# Reading a Binding Surface: A Minibinder on a TIM Barrel Domain

The target is a xylose isomerase-like TIM barrel domain-containing protein from an Acidobacteriota bacterium, and the binder is a 79-residue minibinder.

Target sequence: MKRKIYAAYHTHTQGSMTAFDQAFALSRGNMANVDFGHYVAAGNIGGSPMQFLQKYHDRIASFHLKDRTTAEHCALNLPWGTGETPIKEILQLVKKNKWKIPATIELEYDIPEGSDAVKEVRNCLEYCRRALTGKSTTTESRQA

Starting binder sequence: MKFLIMSSKDDDDDDDDDEKKKEMKRAMKLLEKILGISVGNVHIPGGIFVILFDDENLEEAKEKLKKKFPNISVEVVDV

The predicted pose of the binder on its target:
Amino acid sequence: MKRKIYAAYHTHTQGSMTAFDQAFALSRGNMANVDFGHYVAAGNIGGSPMQFLQKYHDRIASFHLKDRTTAEHCALNLPWGTGETPIKEILQLVKKNKWKIPATIELEYDIPEGSDAVKEVRNCLEYCRRALTGKSTTTESRQA
Amino acid sequence: MKFLIMSSKDDDDDDDDDEKKKEMKRAMKLLEKILGISVGNVHIPGGIFVILFDDENLEEAKEKLKKKFPNISVEVVDV
């Protein structure tokens, strides 16, 4: 048995740097399920996703990935790489530090014409793969 | 680093989406139990669940999920 988790708390529209502090103070088993897209859409209140991750990585049970913009930029859900959520940097920091935090893919952006949800999930998966490998030597350099 | 991918095996697509969602949720609960993790409420776009988690029990989880849920395709992919 790896880690005892009593409760995992979600951040939706109320995400902030300190949103979990009261829950964390109640028990060491209280953990956060953090959607960093929602964190950005709420306005990065109190600190960036990277600052949250660096400070609270031991308290994160999992994180959900979607690419959103800040409230000042209409809190959009966008194809990955075109919004303001630092998905690549989040994944790279977790890999660099070897933190054991599961990440899940959530796709809530409008499906582009000529695509479907399956294709878009695969696009998000490929985005993660590129972020974590730096790339296969041919995929990223194809356009350069 | 590894991805685990679960998707409904399905020869048609509009067959009782509620039952497919319930089955996927049950599979996710078993996955959480095997790996000792909590992923919370996750939307499953296109009936596909993807988790990125580098854990030594991921292949065991894949085999148990495939046996328990024959209608769910389970893959583990290296990055």

The surface the binder covers has three parts. A target strand, Ala103 to Ile105, offers its backbone for pairing. A helix beside it presents greasy residues, among them Val118, Val121, Leu125 and Leu132, interspersed with Arg122 and Arg129. Around these lie loops with a different character: Lys100, Ile101 and Pro102 on one side, and Glu106, Leu107 and Glu108 on the other. The binder meets this surface mainly with its second strand (residues 48 to 53) and the loop before it, helped by its first and third strands.

The structures here are models, and every verdict on binding is a prediction drawn from a computed score of the interface, not a measurement.

## The loop facing Thr104 and Glu106

Val42 sits in the binder's loop and packs against the target's Thr104 and Glu106. V42A trims it to a stub. In terms of binding, is this mutant an improvement or a regression over the best design so far?

Neither; it is predicted to perform on par. Ala42 still touches Thr104 but lets go of Glu106, while the binder's Leu52 picks up Cys128. The lost contact probably matters little, since a small nonpolar side chain has little to offer a charged glutamate. The starting design stays the best so far.

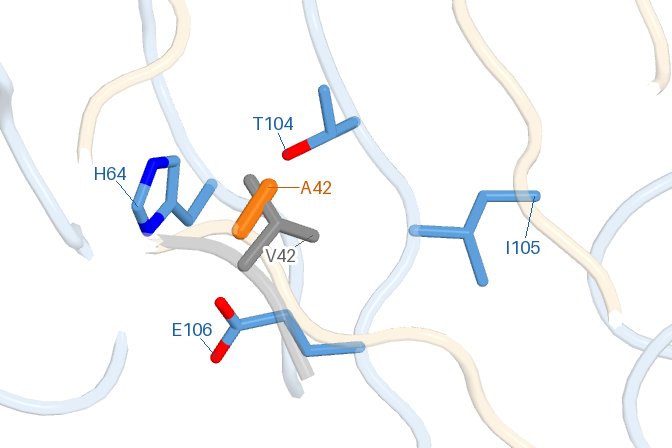
V42A in close-up, with the old side chain in gray, the new one in orange, and the target's His64, Thr104, Ile105 and Glu106 in blue. These views use one predicted model apiece and draw its polar contacts as dashes; the text counts only contacts that most of the models share.

Now go the other way from the same valine, with its contacts to Thr104 and Glu106. Hey, V42I: good idea or bad idea for binding?

Neither, really; predicted binding holds steady. Ile42 keeps both contacts and adds the target's His64, while the binder's Pro45 loses Val121. With smaller and larger side chains both tolerated, this spot appears undemanding about size. The best design is unchanged.

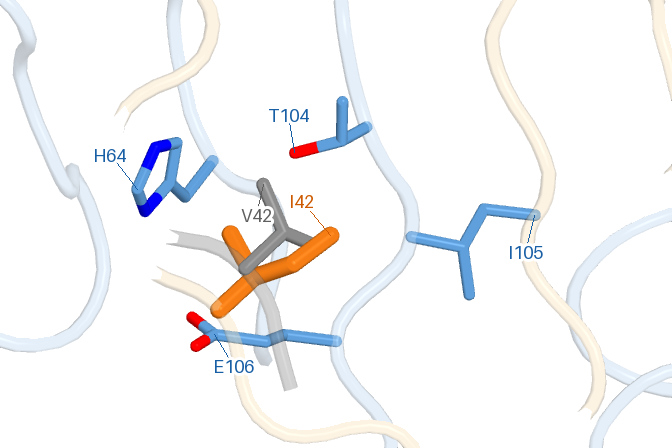
V42I in close-up, with the target's His64, Thr104, Ile105 and Glu106.

## Across the loop and the second strand

The next mutant is H43K/I48M/F53D/E56M. In the best design so far, His43 bonds through its backbone to the target's Glu106, packs on it, and hydrogen-bonds to Glu108. Ile48 packs on Val118 and Val121, Phe53 covers Lys100, Ile101 and Pro102, and Glu56 only grazes Lys100. Might this mutant be expected to bind the target more poorly?

Yes, much more poorly. Lys43 and Asp53 make only slight contact, and Met48 and Met56 hold nothing steadily. The backbone pairing between the binder's Val50 and the target's Ile105 also disappears. One likely contributor is F53D, which replaces a broad aromatic ring with a small charged group that cannot cover Ile101 and Pro102 in the same way. The four substitutions cannot be separated, and none is kept.

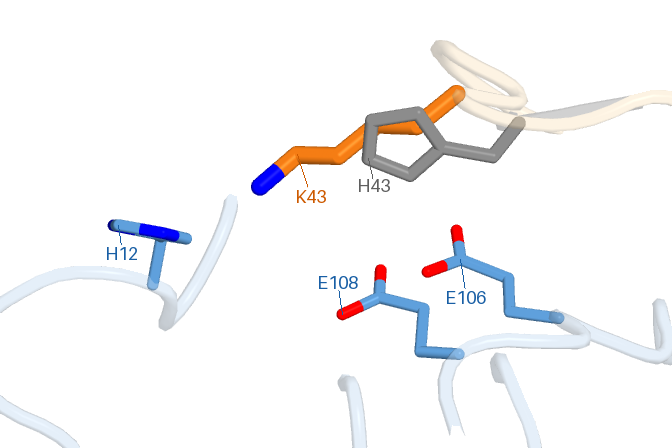
H43K in close-up, with the target's His12, Glu106 and Glu108.

Consider V42I/I48F/V50Y/N57A, again on the starting design. Val42 packs on Thr104 and Glu106, and Ile48 on Val118 and Val121. Val50 pairs with Ile105 through its backbone and packs on it too, while Asn57 has no steady contact. Tell me if this combination compromises binding.

Yes, binding is predicted to be compromised. Phe48 keeps only Val121, Ile42 keeps only Thr104, and Tyr50 merely brushes Ala103, its pairing with Ile105 gone. Ala57 is as idle as the asparagine was. Tyrosine may simply be too bulky for the place valine held, though the substitutions were made together. The best design stays as it was.

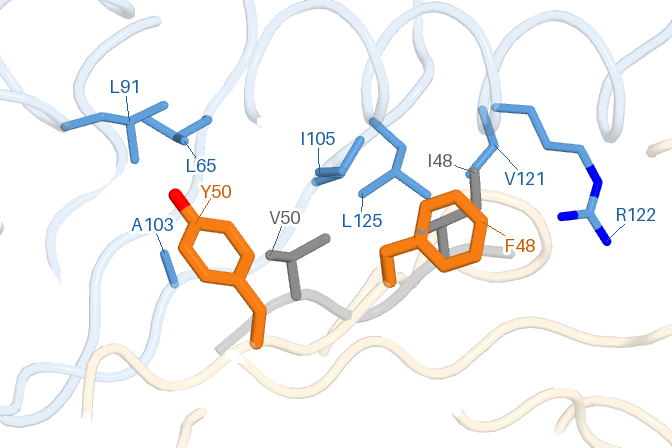
V50Y and I48F in close-up, the old binder laid onto the new pose, with the target's Leu65, Leu91, Ala103, Ile105, Val121, Arg122 and Leu125.

## Where the loop meets Ser62 and His64

Val39 makes a backbone hydrogen bond to the target's His64 and packs on Thr104. V39L is a single substitution, lengthening a nonpolar side chain. Does it make this binder stickier to the target?

Yes, stickier, by prediction. Leu39 bonds through its backbone to both Ser62 and His64, and its side chain now packs on Pro102 instead of Thr104. The binder's Asp78 gains a backbone bond to Arg129, although Ile51 loses Thr104 and Asp54 loses its backbone bond to Lys100. The longer side chain plausibly suits nonpolar Pro102. V39L is carried forward in the new best design.

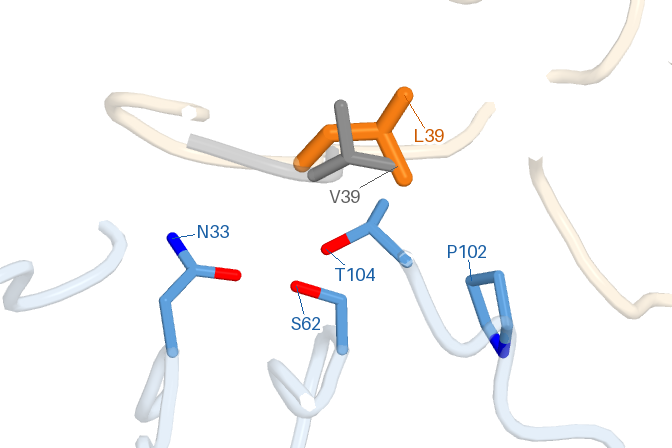
V39L in close-up, with the target's Asn33, Ser62, Pro102 and Thr104.

## The second strand and its neighbors

Building on V39L, take N41K/H43Y/L52M/F53Q. Asn41 only skims His10, His64 and Glu106. His43 bonds through its backbone to Glu106 and packs on Glu106 and Glu108. Leu52 pairs with Ala103 and packs on Leu132, and Phe53 covers Lys100, Ile101 and Pro102. In terms of binding, is this mutant an improvement or a regression over the best design so far?

A regression, by prediction. Lys41 and Tyr43 keep the contacts of the residues they replace. Met52 stays paired with Ala103 and packs on it and on Leu91, but leaves Leu132. Gln53 reaches only Pro102. Polar glutamine probably makes a poorer cover here than phenylalanine, but the set was tested as one. The V39L design remains the best.

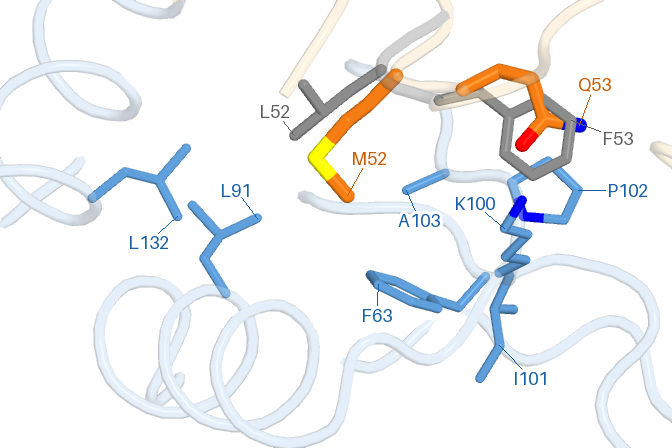
L52M and F53Q in close-up, with the target's Phe63, Leu91, Lys100, Ile101, Pro102, Ala103 and Leu132.

Next comes P45K/V50A/I51M/V77E. Pro45 packs on Leu107. Val50 pairs with Ile105 and packs on it and on Leu125. Ile51 packs on Pro102, and Val77, on the third strand, barely meets Arg129. Hey, P45K/V50A/I51M/V77E: good idea or bad idea for binding?

Good idea; predicted affinity rises. Glu77 forms salt bridges with the target's Arg122 and Arg129, a natural match of opposite charges and a likely part of the gain. Met51 adds Thr104 to Pro102, while Lys45 and Ala50 keep the contacts of their predecessors. No single substitution can claim the credit. All four join V39L in the new best design.

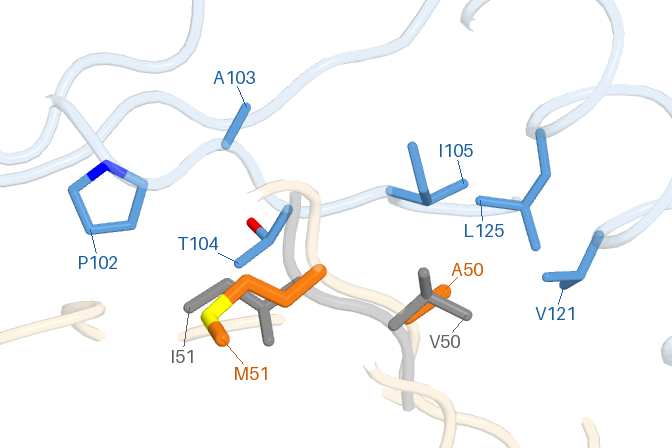
V50A and I51M in close-up, with the target's Pro102, Ala103, Thr104, Ile105, Val121 and Leu125.

On that design, consider F49V/F53H/D54N/D78N. Phe49 packs on Thr104, and Phe53 on Lys100, Ile101 and Pro102. Asp54 barely reaches Lys100, and Asp78 bonds through its backbone to Arg129. Might this mutant be expected to bind the target more poorly?

Yes, poorer binding is expected. His53 gains a side-chain hydrogen bond to the backbone of Ile101 but gives up Pro102. Asn54 loses touch, and Asn78 keeps its backbone bond. Pairing with Ile105 passes from Ala50 to Val49, and Ala50 no longer packs there. That disturbed pairing may explain the drop, though which substitution causes it is unclear. The best design is unchanged.

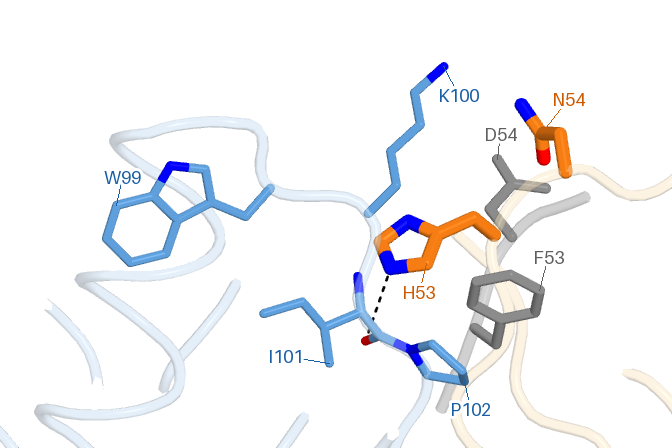
F53H and D54N in close-up, with the target's Trp99, Lys100, Ile101 and Pro102.

## The first strand, the loop and the far end

Now I5Y/S38V/L39N/V79E. Ile5 packs on Leu125. Ser38 bonds through its backbone to Ser62, and Leu39 does so to Ser62 and His64 while packing on Pro102. Val79, at the chain's end, packs on Arg129 and Leu132. Tell me if this set compromises binding.

No, binding is predicted to stay intact, at about the same level. Tyr5 spreads over Val121, Arg122 and Leu125. Val38 and Asn39 keep every backbone bond, though Asn39 trades Pro102 for Thr104. Glu79 gives up its old partners for Thr133 and a salt bridge with Lys95, an attraction of opposite charges that may offset the lost packing. Nothing is carried forward.

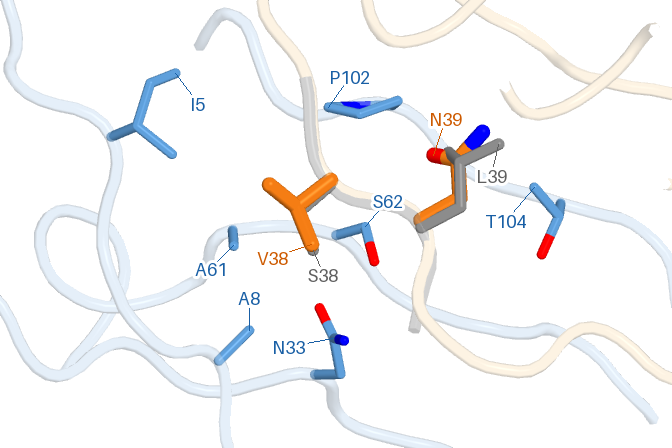
L39N and S38V in close-up, with the target's Ile5, Ala8, Asn33, Ala61, Ser62, Pro102 and Thr104.

Take I37V/L39I/N41L/K45L. Ile37 packs on Pro102, as does Leu39 alongside its two backbone bonds. Asn41 only skims Tyr9, His64 and Glu106, and Lys45 packs on Leu107. Does this combination make the binder stickier to the target?

No, less sticky, by prediction. Val37 and Leu45 keep their contacts, and Leu41 still does little. Ile39 retains both backbone bonds but loses Pro102, and Ala50 loses Leu125. Ser38 even gains a hydrogen bond to Asn33. These modest shifts do not clearly explain the decline, since Asn39 also left Pro102 without a predicted penalty. The best design stands.

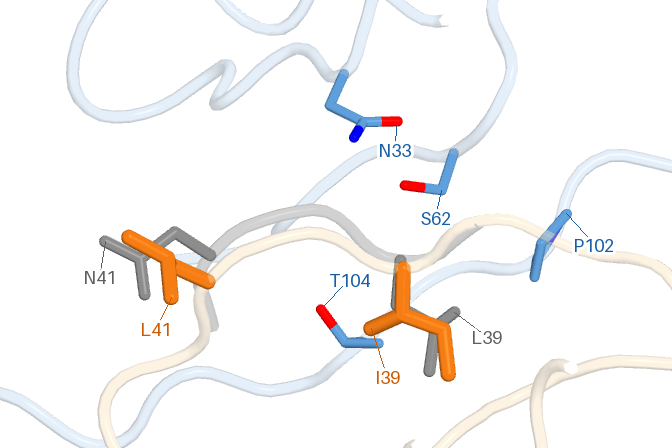
L39I and N41L in close-up, with the target's Asn33, Ser62, Pro102 and Thr104.

The next mutant is L4F/I5M/L30F/H43K. Leu4 and Leu30 have no steady contact with the target, and Ile5 packs on Leu125. His43 bonds through its backbone to Glu106, and also packs on and hydrogen-bonds to Glu108. In terms of binding, is this an improvement or a regression over the best design so far?

Neither; it is predicted to perform on par. Lys43 keeps the backbone bond, packs on both glutamates and forms a salt bridge with Glu108, as its positive charge would favor. Against that, Met5 makes only light contact and Phe3 loses Cys128 and Arg129. Phe4 and Phe30 still touch nothing. The gains and losses may roughly cancel, and the best design is kept.

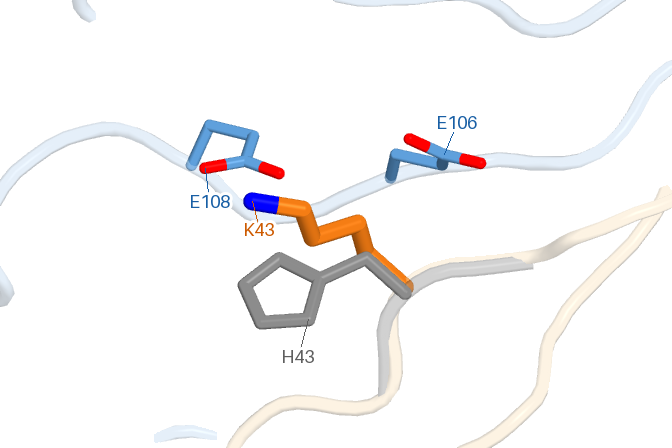
H43K in close-up, with the target's Glu106 and Glu108.

## Around Leu91 and Leu132

Consider L52F/F53M/E77F/V79T. Leu52 pairs with Ala103 and packs on Leu91 and Leu132. Phe53 covers Lys100, Ile101 and Pro102, Glu77 bridges to Arg122 and Arg129, and Val79 packs on Arg129 and Leu132. Hey, L52F/F53M/E77F/V79T: good idea or bad idea for binding?

Bad idea; predicted binding drops by a large margin. Phe52 actually touches more, adding Leu65 and Ala103 side-chain packing while staying paired. Elsewhere, Met53 keeps only Pro102, Thr79 barely makes contact, and Phe77 just brushes Arg122. Losing the negative charge that faced two arginines is a plausible part of the damage, but the shares cannot be divided. The best design is unchanged.

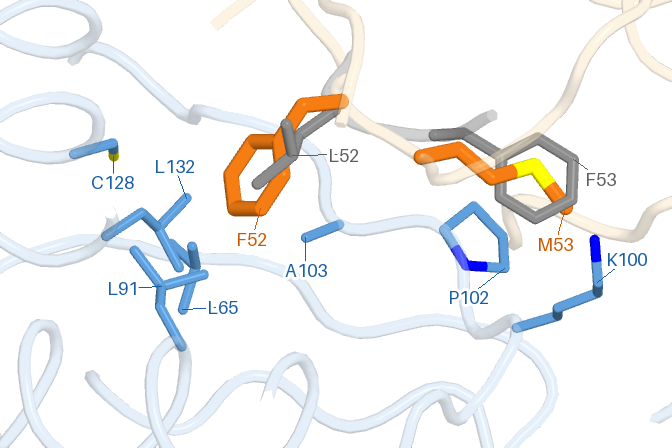
L52F and F53M in close-up, with the target's Leu65, Leu91, Lys100, Pro102, Ala103, Cys128 and Leu132.

L52Y changes that leucine alone, with its pairing to Ala103 and its packing on Leu91 and Leu132. Might this mutant be expected to bind the target more poorly?

Yes, poorer binding is expected. Tyr52 stays paired with Ala103 and packs on it and Leu132, but loses Leu91. New contacts to Lys95 from Met1 and to Lys100 from Glu56 do not rescue it. A bulkier, more polar side chain probably suits these leucines less well. Leu52 stays in the best design.

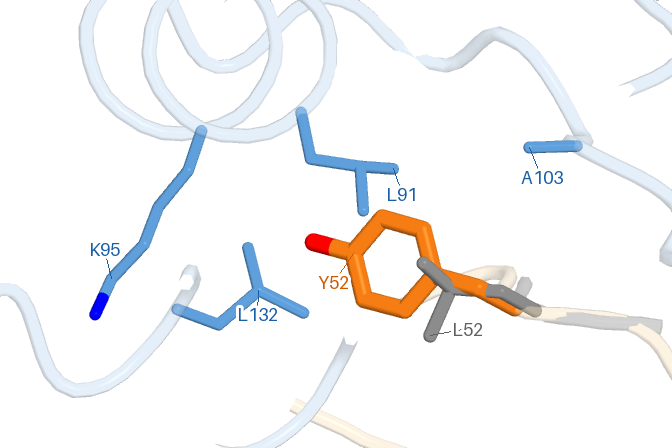
L52Y in close-up, with the target's Leu91, Lys95, Ala103 and Leu132.

## Along the target's helix

Now F3V/I48Y/M51T/V79A. Phe3 packs on Leu125, Cys128 and Arg129, and Ile48 on Val118 and Val121. Met51 packs on Pro102 and Thr104, and Val79 on Arg129 and Leu132. Tell me if this set compromises binding.

Yes, binding is predicted to be compromised. Val3 keeps only Leu125, and Ala79 hardly touches anything. Tyr48 swaps Val118 for Arg122, with a hydrogen bond, and Thr51 hydrogen-bonds to Thr104 but leaves Pro102. The new polar contacts probably do not repay the nonpolar cover lost with the smaller side chains. The four remain entangled, and none is adopted.

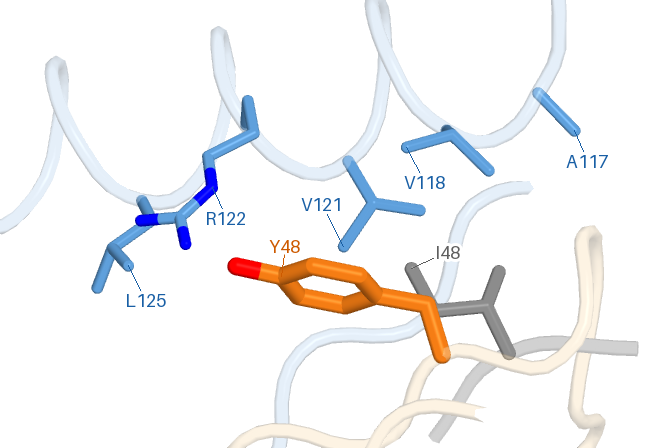
I48Y in close-up, with the target's Ala117, Val118, Val121, Arg122 and Leu125.

F3L tests the first of those positions by itself, where phenylalanine packs on Leu125, Cys128 and Arg129. Does it make this binder stickier to the target?

No, about equally sticky, by prediction. Leu3 holds Leu125 and Arg129 but drops Cys128. Glu77 loses its bridge to Arg122 and Asp78 its backbone bond to Arg129, while Met1 gains Lys95 and Asp54 regains a backbone bond to Lys100. Leucine is probably still large and greasy enough for this patch. The best design keeps Phe3.

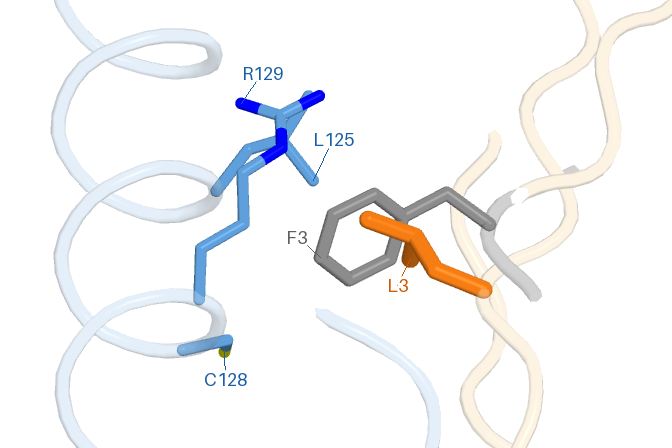
F3L in close-up, with the target's Leu125, Cys128 and Arg129.

I48V likewise acts alone, shortening an isoleucine that packs on Val118 and Val121. In terms of binding, is it an improvement or a regression over the best design so far?

Neither; it is predicted to perform on par. Val48 packs on the same two valines, so a slightly smaller nonpolar side chain seems to serve as well. The best design stays as it was.

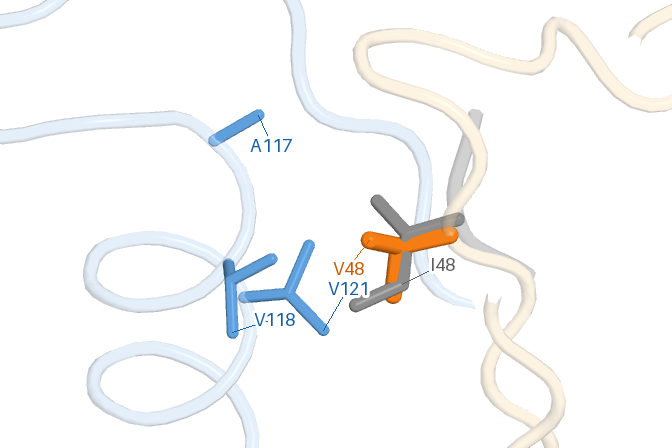
I48V in close-up, with the target's Ala117, Val118 and Val121.

## What this target wants from a binder

The best design overall is the one carrying V39L/P45K/V50A/I51M/V77E, predicted to bind far better than the starting design.

Final binder sequence: MKFLIMSSKDDDDDDDDDEKKKEMKRAMKLLEKILGISLGNVHIKGGIFAMLFDDENLEEAKEKLKKKFPNISVEVEDV

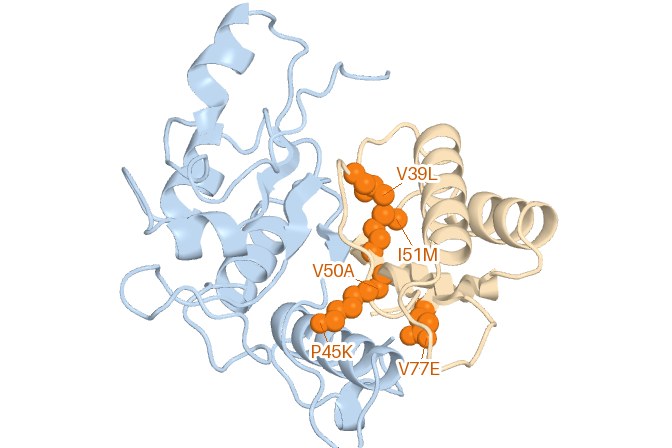
The whole final complex, target in pale blue and binder in pale orange, with the side chains that differ from the start shown as orange spheres.

The predictions favor a binder whose second strand pairs with the target's Ala103 and Ile105. At position 50, small alanine keeps that pairing and belongs to the best design, whereas tyrosine appeared in a weaker combination that lost it. Position 52 wants leucine against Leu91 and Leu132: tyrosine alone is predicted to hurt, and methionine and phenylalanine came in sets that also fell.

Position 53 seems to want phenylalanine over Lys100, Ile101 and Pro102. Aspartate, glutamine, histidine and methionine all appeared in weaker mutants, though never alone. At position 51, methionine came with a gain and threonine with a loss, again in company.

Facing the helix, position 48 accepts isoleucine or valine, and position 3 phenylalanine or leucine. Larger or polar replacements at 48, and valine at 3, have only been seen in weaker combinations. Position 77 looks well served by glutamate, opposite Arg122 and Arg129, and phenylalanine there is best avoided, with the caution that neither was tested alone.

In the loop, leucine at 39 is the clearest single gain, while position 42 tolerates alanine, valine or isoleucine. Position 43 faces Glu106 and Glu108, where histidine works and lysine may, given that its two combinations fared very differently. Above all, the predictions favor keeping greasy cover on greasy patches, placing charge opposite charge, and leaving the strand pairing undisturbed.